The starting design is an 82-residue minibinder that lays its first helix, its first strand and two loops against a cyclic nucleotide-binding protein from Cytophagales. All structures and binding effects described here come from computation, not from measurement.

Target sequence: MFNIFKKTYNHEERTLFDFMRRGILFSKLTDDELSKFTPHLHLRHYTKGEVIFFRDDPSQALYLISRGIVTLNIDIEDKFEDLVHLKATDTFGDNAILEGTNRPYNAVCFSDHADVYVIPQAVIHNIFEENNKIKAKMMTSMAEIYDRFTGHLFRAYKESFGFFDLGRAFMPF

Starting binder sequence: MSEKKKLKLMKLVYEKLKEAGLLPPPNGSLILEADENGKPVVKAKVYPDPFYTKEEAEERQKLVDKFLEEIKDSEEIQEILK

This is the structural model for those sequences.
């Protein structure tokens, strides 16, 4: 469908769109497509050590870091393992885009302060229902994120068990 | 207090809040603070936006604070603090 009259955006709107596109999840979206999300970016402020969500909770929101550092970690029995430190432009809780998922990790504010946008799952799903192109682009980006995590997992596993042990620990799908 | 112990304590308290139906995700967060005597205390913040109105969040916050006060001296919490 041709848009005969392009909507123009002010400086603040374009700055936010450019910020969102620096992260993988929103990187493929146009200004018009991003404009459907920006009214629903709900800002929260966290402080160091604050737990944003726990593993196994229902995934009901997507998080986009505006400022600060958030650590994702996983609790296995009596151990907590840091998975990654995320910074501005990074998202977390991405599996909220999928239906019926639970948090695969804990999210904890690592920096003294973090500013984080919260996007409700219901908003994302409504936008997807109205815009198949947005859905296709964001699901592609999500697959790229998970492909990257899978690659990192295999590399870490190989370094721990050596090359010939990798197949023993490889899980069939 | 180690980071592992802090997270274990907060997870225990969170599970109790969840069992009581008081803090459904994604409406809240937990943090460990020190009281006047330097003792660890778990606090929870109930967020209004976007899932609650301001009034709903304030009402929920009161219930959460009351519950946390009621359980702070429980055996399970004191065991972790040991």
């Amino acid at each position: 469908m041709f848009n005969i009259f392009k909507k123009t955006y002010n400086h603040e709107e374009r700055t936010l769109f450019d910020f969102m596109r620096r992260g993988i999840l929103f990187s493929k979206l146009t200004d018009d497509e991003l404009s459907k999300f920006t009214p629903h970016l709900h800002l929260r402020h966290y402080t160091k050590g604050e737990v944003i969500f726990f593993r196994d909770d229902p995934s009901q929101a997507l998080y986009l870091i505006s400022r600060g550092i958030v650590t994702l970690n996983i609790d296995i029995e009596d151990k907590f393992e840091d998975l990654v430190h995320l910074k501005a432009t990074d998202t977390f809780g991405d599996n909220a885009i999928l239906e019926g998922t639970n948090r695969p990790y804990n999210a904890v504010c690592f920096s003294d302060h973090a500013d984080v946008y919260v996007i409700p799952q219901a908003v994302i799903h409504n936008i997807f229902e109205e815009n198949n192109k947005i859905k296709a682009k964001m699901m592609t980006s999500m697959a790229e994120i998970y492909d990257r995590f899978t690659g990192h997992l295999f590399r870490a596993y190989k370094e721990s068990f050596g090359f010939f042990d990798l197949g023993r620990a490889f899980m069939p799908f | 207090m180690s980071e592992k112990k802090k997270l274990k304590l907060m997870k225990l308290v969170y599970e109790k809040l969840k069992e009581a139906g008081l803090l459904p995700p994604p409406n809240g967060s937990l943090i460990l603070e020190a009281d006047e005597n330097g003792k660890p205390v778990v606090k929870a913040k109930v967020y209004p936006d976007p899932f609650y109105t301001k009034e709903e969040a304030e009402e929920r916050q009161k219930l959460v604070d009351k519950f946390l006060e009621e359980i702070k001296d429980s055996e399970e919490i004191q065991e972790i603090l040991k």

Along the binder's first helix, Lys4 and Leu7 lie against target Phe80, and Met10 meets target Val51. Further on, the binder's Lys11 and Tyr14 rest on target Phe54, while its Lys18 forms a salt bridge with target Asp57. The binder's first strand pairs with the target backbone at Val51. One binder loop runs past target Asp57, Gln60 and Ala61, and the other covers target His42, Arg44, Tyr46 and Pro120.

Each variant makes one edit to the binder and is compared with the parent, meaning the leading design at that point. At first this is the starting design.

The edit p.Lys8His, in the first helix, is predicted to be harmless. The lysine only grazes target Asp78 and Phe80, and the histidine only grazes Phe80. A side chain so far toward the rim probably has little to give or lose. The parent keeps its lysine.

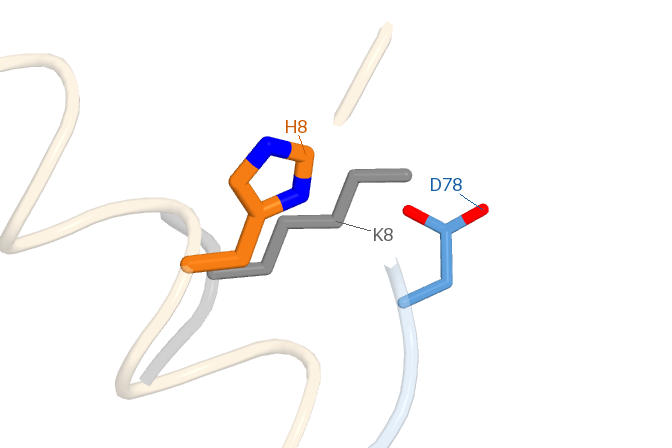
The p.Lys8His edit near target Asp78, with the old side chain in gray, the new one in orange and target residues in blue. These views use one predicted model apiece and draw its polar contacts as dashes; the discussion ignores those that don't recur across predictions.

In the first strand, p.Leu30Gln gives a poorer predicted binder. Both residues make the backbone hydrogen bond to target Val51, and both touch target Phe54, although in the variant the binder's Lys4 loses contact with target Phe80. The likely cost is a polar amide placed against an aromatic ring that suits a hydrocarbon side chain. Leucine stays.

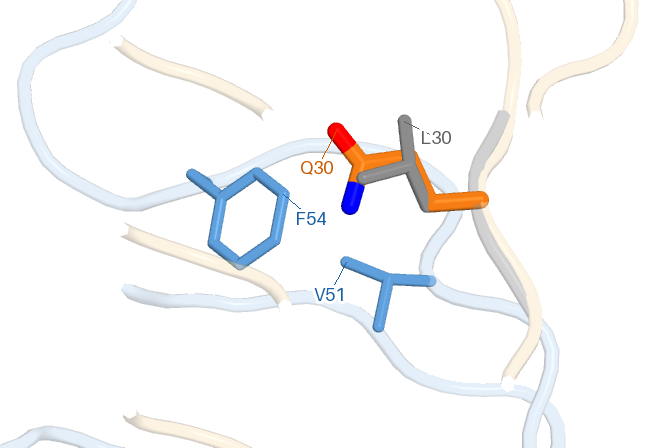
The p.Leu30Gln edit with target Val51 and Phe54.

Next door, p.Ile31Lys leaves the prediction about level. Lysine lies against target Glu50, as isoleucine does, and adds a hydrogen bond to target Thr47. A new bond need not be a net gain, perhaps because a flexible, charged side chain is already well served by water. The edit is not carried forward.

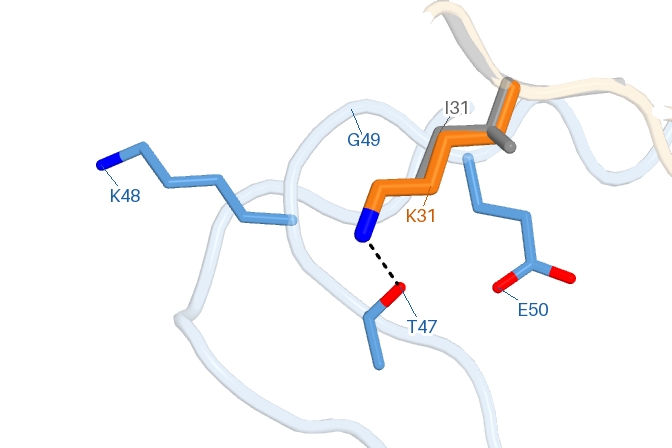
The p.Ile31Lys edit with target Thr47, Lys48, Gly49 and Glu50.

With p.Lys11Arg, in the first helix, the design is more likely to bind, by the model. Lysine rests on target Phe54 and forms a salt bridge with Asp75, despite the like charge of target Arg55 nearby. Arginine keeps all this and adds hydrogen bonds to target Asn106 and the backbone of Arg55. Its broad guanidinium group can donate in several directions, which plausibly explains the gain. Its neighbours also make new contacts: binder Leu7 with target Asp75 and Asn106, and binder Met10 with target Phe54. This variant becomes the parent.

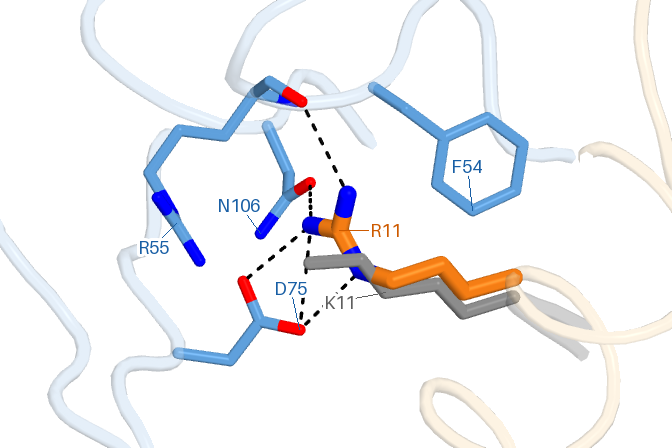
The p.Lys11Arg edit with target Phe54, Arg55, Asp75 and Asn106.

The predicted effect of p.Tyr47His, in the loop after the second strand, is neutral. Histidine lies against target Arg44 and Tyr46 as tyrosine does, but lacks the hydrogen bond to target Glu50. Meanwhile, binder Ser29 gains contact with target Tyr46, and binder Lys45 bonds to the backbone of target His45. Either these additions compensate or the lost bond is worth little. The parent is unchanged.

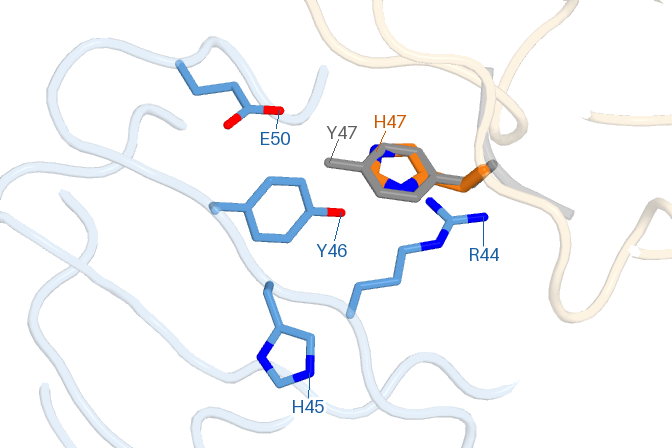
The p.Tyr47His edit with target Arg44, His45, Tyr46 and Glu50.

Reversing a charge in the first helix, p.Arg11Asp is predicted to be very harmful. Arginine engages target Phe54, Arg55, Asp75 and Asn106, whereas aspartate holds no lasting contact with the target. Binder Leu7 also comes away from target Phe54, Asp75 and Asn106. Aspartate is presumably both too short to span the gap and ill matched to the acidic Asp75. Arginine is retained.

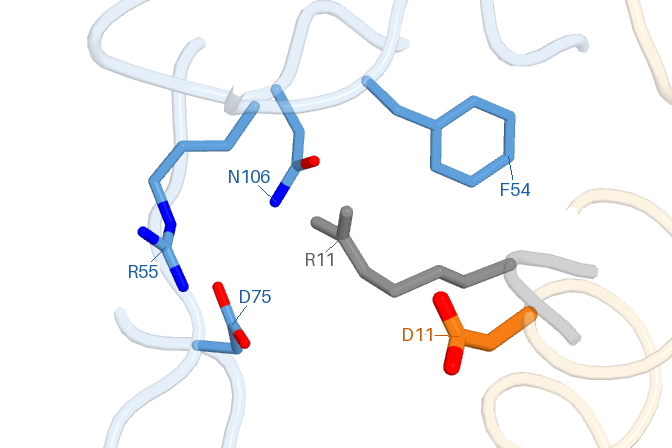
The p.Arg11Asp edit with target Phe54, Arg55, Asp75 and Asn106.

In the loop before the first strand, p.Pro25Arg makes the design less likely to bind, by the model. Proline sits against target Asp57 and Pro58. Arginine still touches Pro58 and forms a salt bridge with Asp57, but binder Leu7 and Met10 both lose target Phe54, and Leu7 loses Asn106 too. Proline restricts the backbone, so removing it may loosen the loop and unsettle the helix by more than a salt bridge repays. The edit is dropped.

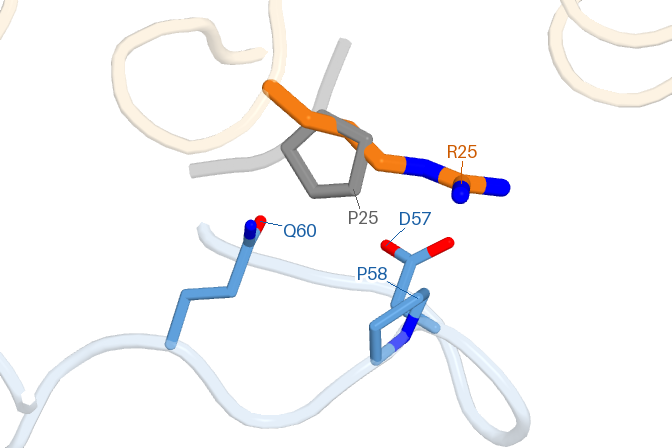
The p.Pro25Arg edit with target Asp57, Pro58 and Gln60.

The loop edit p.Tyr47Lys yields neither a better nor a poorer predicted binder. Lysine keeps the contacts with target Arg44 and Tyr46, trades the hydrogen bond to Glu50 for a salt bridge, and bonds to the backbone of His45. Binder Ser29 and Ile31 gain contact with target Tyr46 and Gly49, respectively. An aromatic ring seems unnecessary here, and a positive charge brings no clear reward. The parent keeps tyrosine.

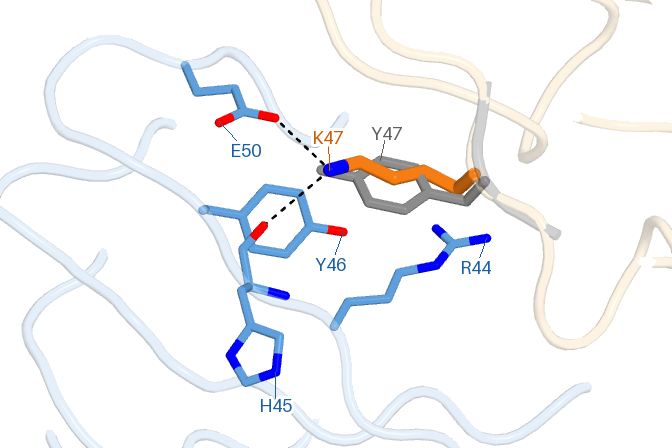
The p.Tyr47Lys edit with target Arg44, His45, Tyr46 and Glu50.

For p.Lys45Ile, in the second strand, the predicted effect is negligible. Lysine just brushes target His45 and Glu50, and isoleucine brushes only Glu50. Elsewhere, binder Pro26 loses contact with target Ala61, and binder Glu15 is no longer close to the like charge of target Asp57. The position appears too peripheral for its chemistry to matter much, and the edit is set aside.

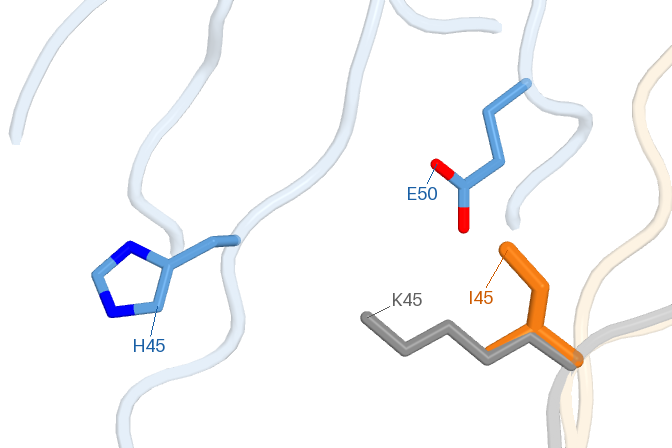
The p.Lys45Ile edit with target His45 and Glu50.

Back in the first helix, p.Leu7Glu produces a much poorer predicted binder. Leucine nestles among target Phe54, Asp75, Phe80 and Asn106. Glutamate holds on to Phe80 alone and brings its negative charge close to Asp75. The probable cause is the loss of hydrophobic filling between the aromatic rings, with repulsion perhaps adding to it. A new bond from binder Tyr47 to the backbone of target His45 does not make up the difference, and leucine remains.

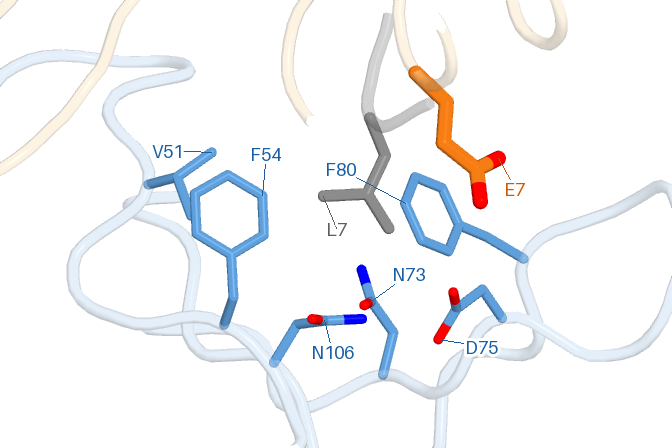
The p.Leu7Glu edit with target Val51, Phe54, Asn73, Asp75, Phe80 and Asn106.

One helical turn earlier, p.Lys4Arg is predicted to make little difference. Arginine lies against target Asp78 and Phe80 as lysine does, but without the hydrogen bond to the Asp78 backbone. Compare binder position 11, where the same exchange finds new partners. Here it finds none, which may be why it brings no gain. The parent stands.

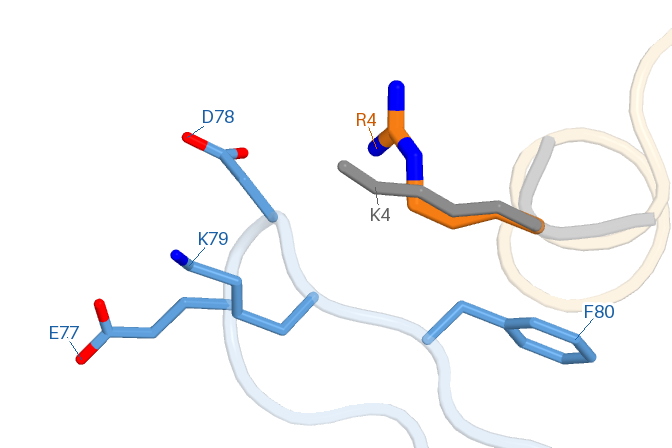
The p.Lys4Arg edit with target Glu77, Asp78, Lys79 and Phe80.

Carrying p.Tyr14His in its first helix, the binder is about as likely to bind as the parent, by the model. Histidine reproduces both the contact with target Phe54 and Asp57 and the hydrogen bond to Asp57, while binder Ile31 newly touches target Gly49. Each residue offers a flat ring and a hydrogen-bond donor, which may be all this site needs. Tyrosine is kept.

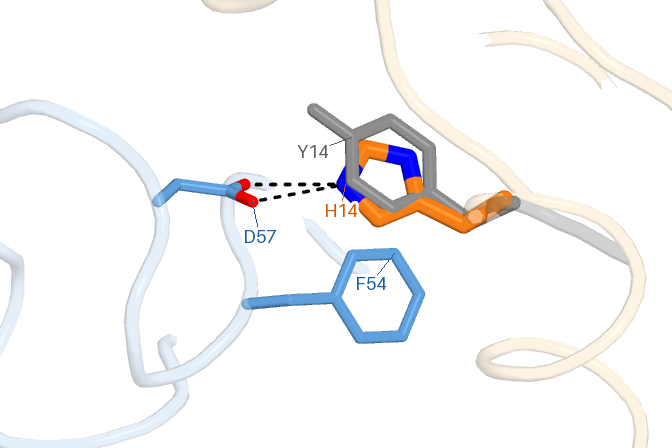
The p.Tyr14His edit with target Phe54 and Asp57.

The edit p.Pro26Asp, in the loop before the first strand, is predicted to be helpful. Proline touches target Gln60 and Ala61 and bonds through its backbone to Arg44. Aspartate preserves these contacts and adds hydrogen bonds to the backbone of Gln60 and Ala61, contact and a hydrogen bond with Tyr63, and a salt bridge with Arg103. The target appears to offer a pocket of donors and positive charge that a carboxylate can satisfy and proline cannot. Binder Pro25, Ser29 and Tyr47 also pick up contacts, with target Gln60, Tyr46 and His45 respectively. This variant is the new parent.

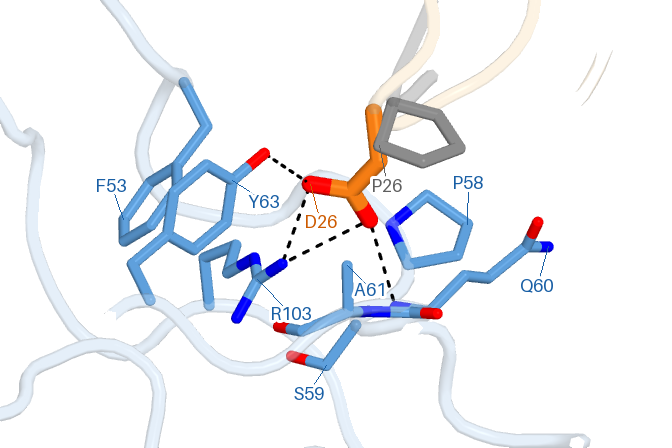
The p.Pro26Asp edit with target Phe53, Pro58, Ser59, Gln60, Ala61, Tyr63 and Arg103.

On this parent, the loop edit p.Tyr47Leu is predicted to be harmless. Leucine still covers target Arg44 and Tyr46 but gives up the hydrogen bonds to Glu50 and the His45 backbone, and binder Pro25 slips off target Gln60. Tyrosine, histidine, lysine and leucine all share the contact with Arg44 and Tyr46, which suggests that the polar bonds here are optional. The edit is not adopted.

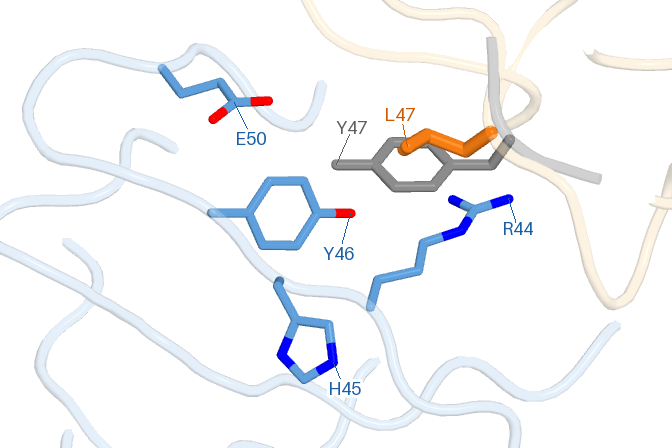
The p.Tyr47Leu edit with target Arg44, His45, Tyr46 and Glu50.

When the helix edit p.Leu7Glu is repeated with Asp26 in place, the predicted effect is negative, though less severe than before. Glutamate again keeps target Phe80 and loses Phe54, Asp75 and Asn106. Binder Lys4 also loses target Phe80 and its bond to the Asp78 backbone, and binder Met10 leaves target Phe54. No close approach to the charge of Asp75 appears this time, so lost hydrophobic contact is the explanation that fits both cases. The parent keeps leucine.

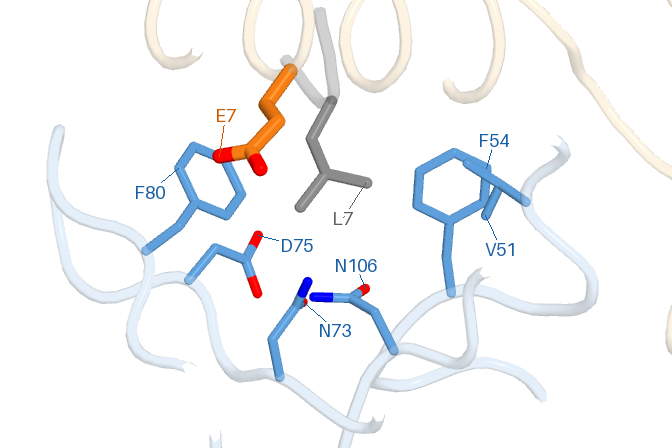
The p.Leu7Glu edit with target Val51, Phe54, Asn73, Asp75, Phe80 and Asn106.

The best design overall is p.Lys11Arg/p.Pro26Asp. It is a better predicted binder than the starting design, and its interface is modelled with confidence.

Final binder sequence: MSEKKKLKLMRLVYEKLKEAGLLPPDNGSLILEADENGKPVVKAKVYPDPFYTKEEAEERQKLVDKFLEEIKDSEEIQEILK

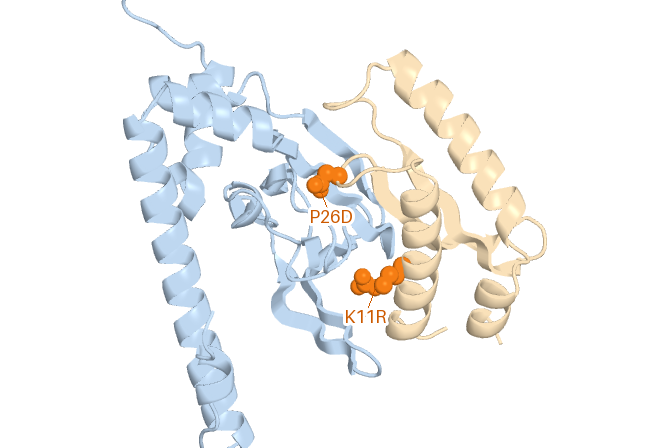
The whole final complex, with the target in pale blue, the binder in pale orange and the side chains that differ from the start as orange spheres.

Against this target, the predictions favor hydrophobic contact flanked by well-matched charges. Binder positions 7 and 30 do best with leucine, the first between target Phe54 and Phe80 and the second against Phe54 where the strands pair. Position 11 favors arginine, a long, positive donor that reaches target Asp75, Asn106 and the Arg55 backbone. Position 26 favors aspartate, a short acid facing target Arg103, Tyr63 and the backbone of Gln60 and Ala61, with proline kept beside it at position 25.

Binder position 14 accepts either ring tried, each donating a bond to target Asp57. Positions 4, 8, 31, 45 and 47 tolerate the substitutions tried without a predicted gain. The predictions argue against an acid at position 7 or 11, glutamine at 30 and arginine at 25, even though that arginine supplies a salt bridge.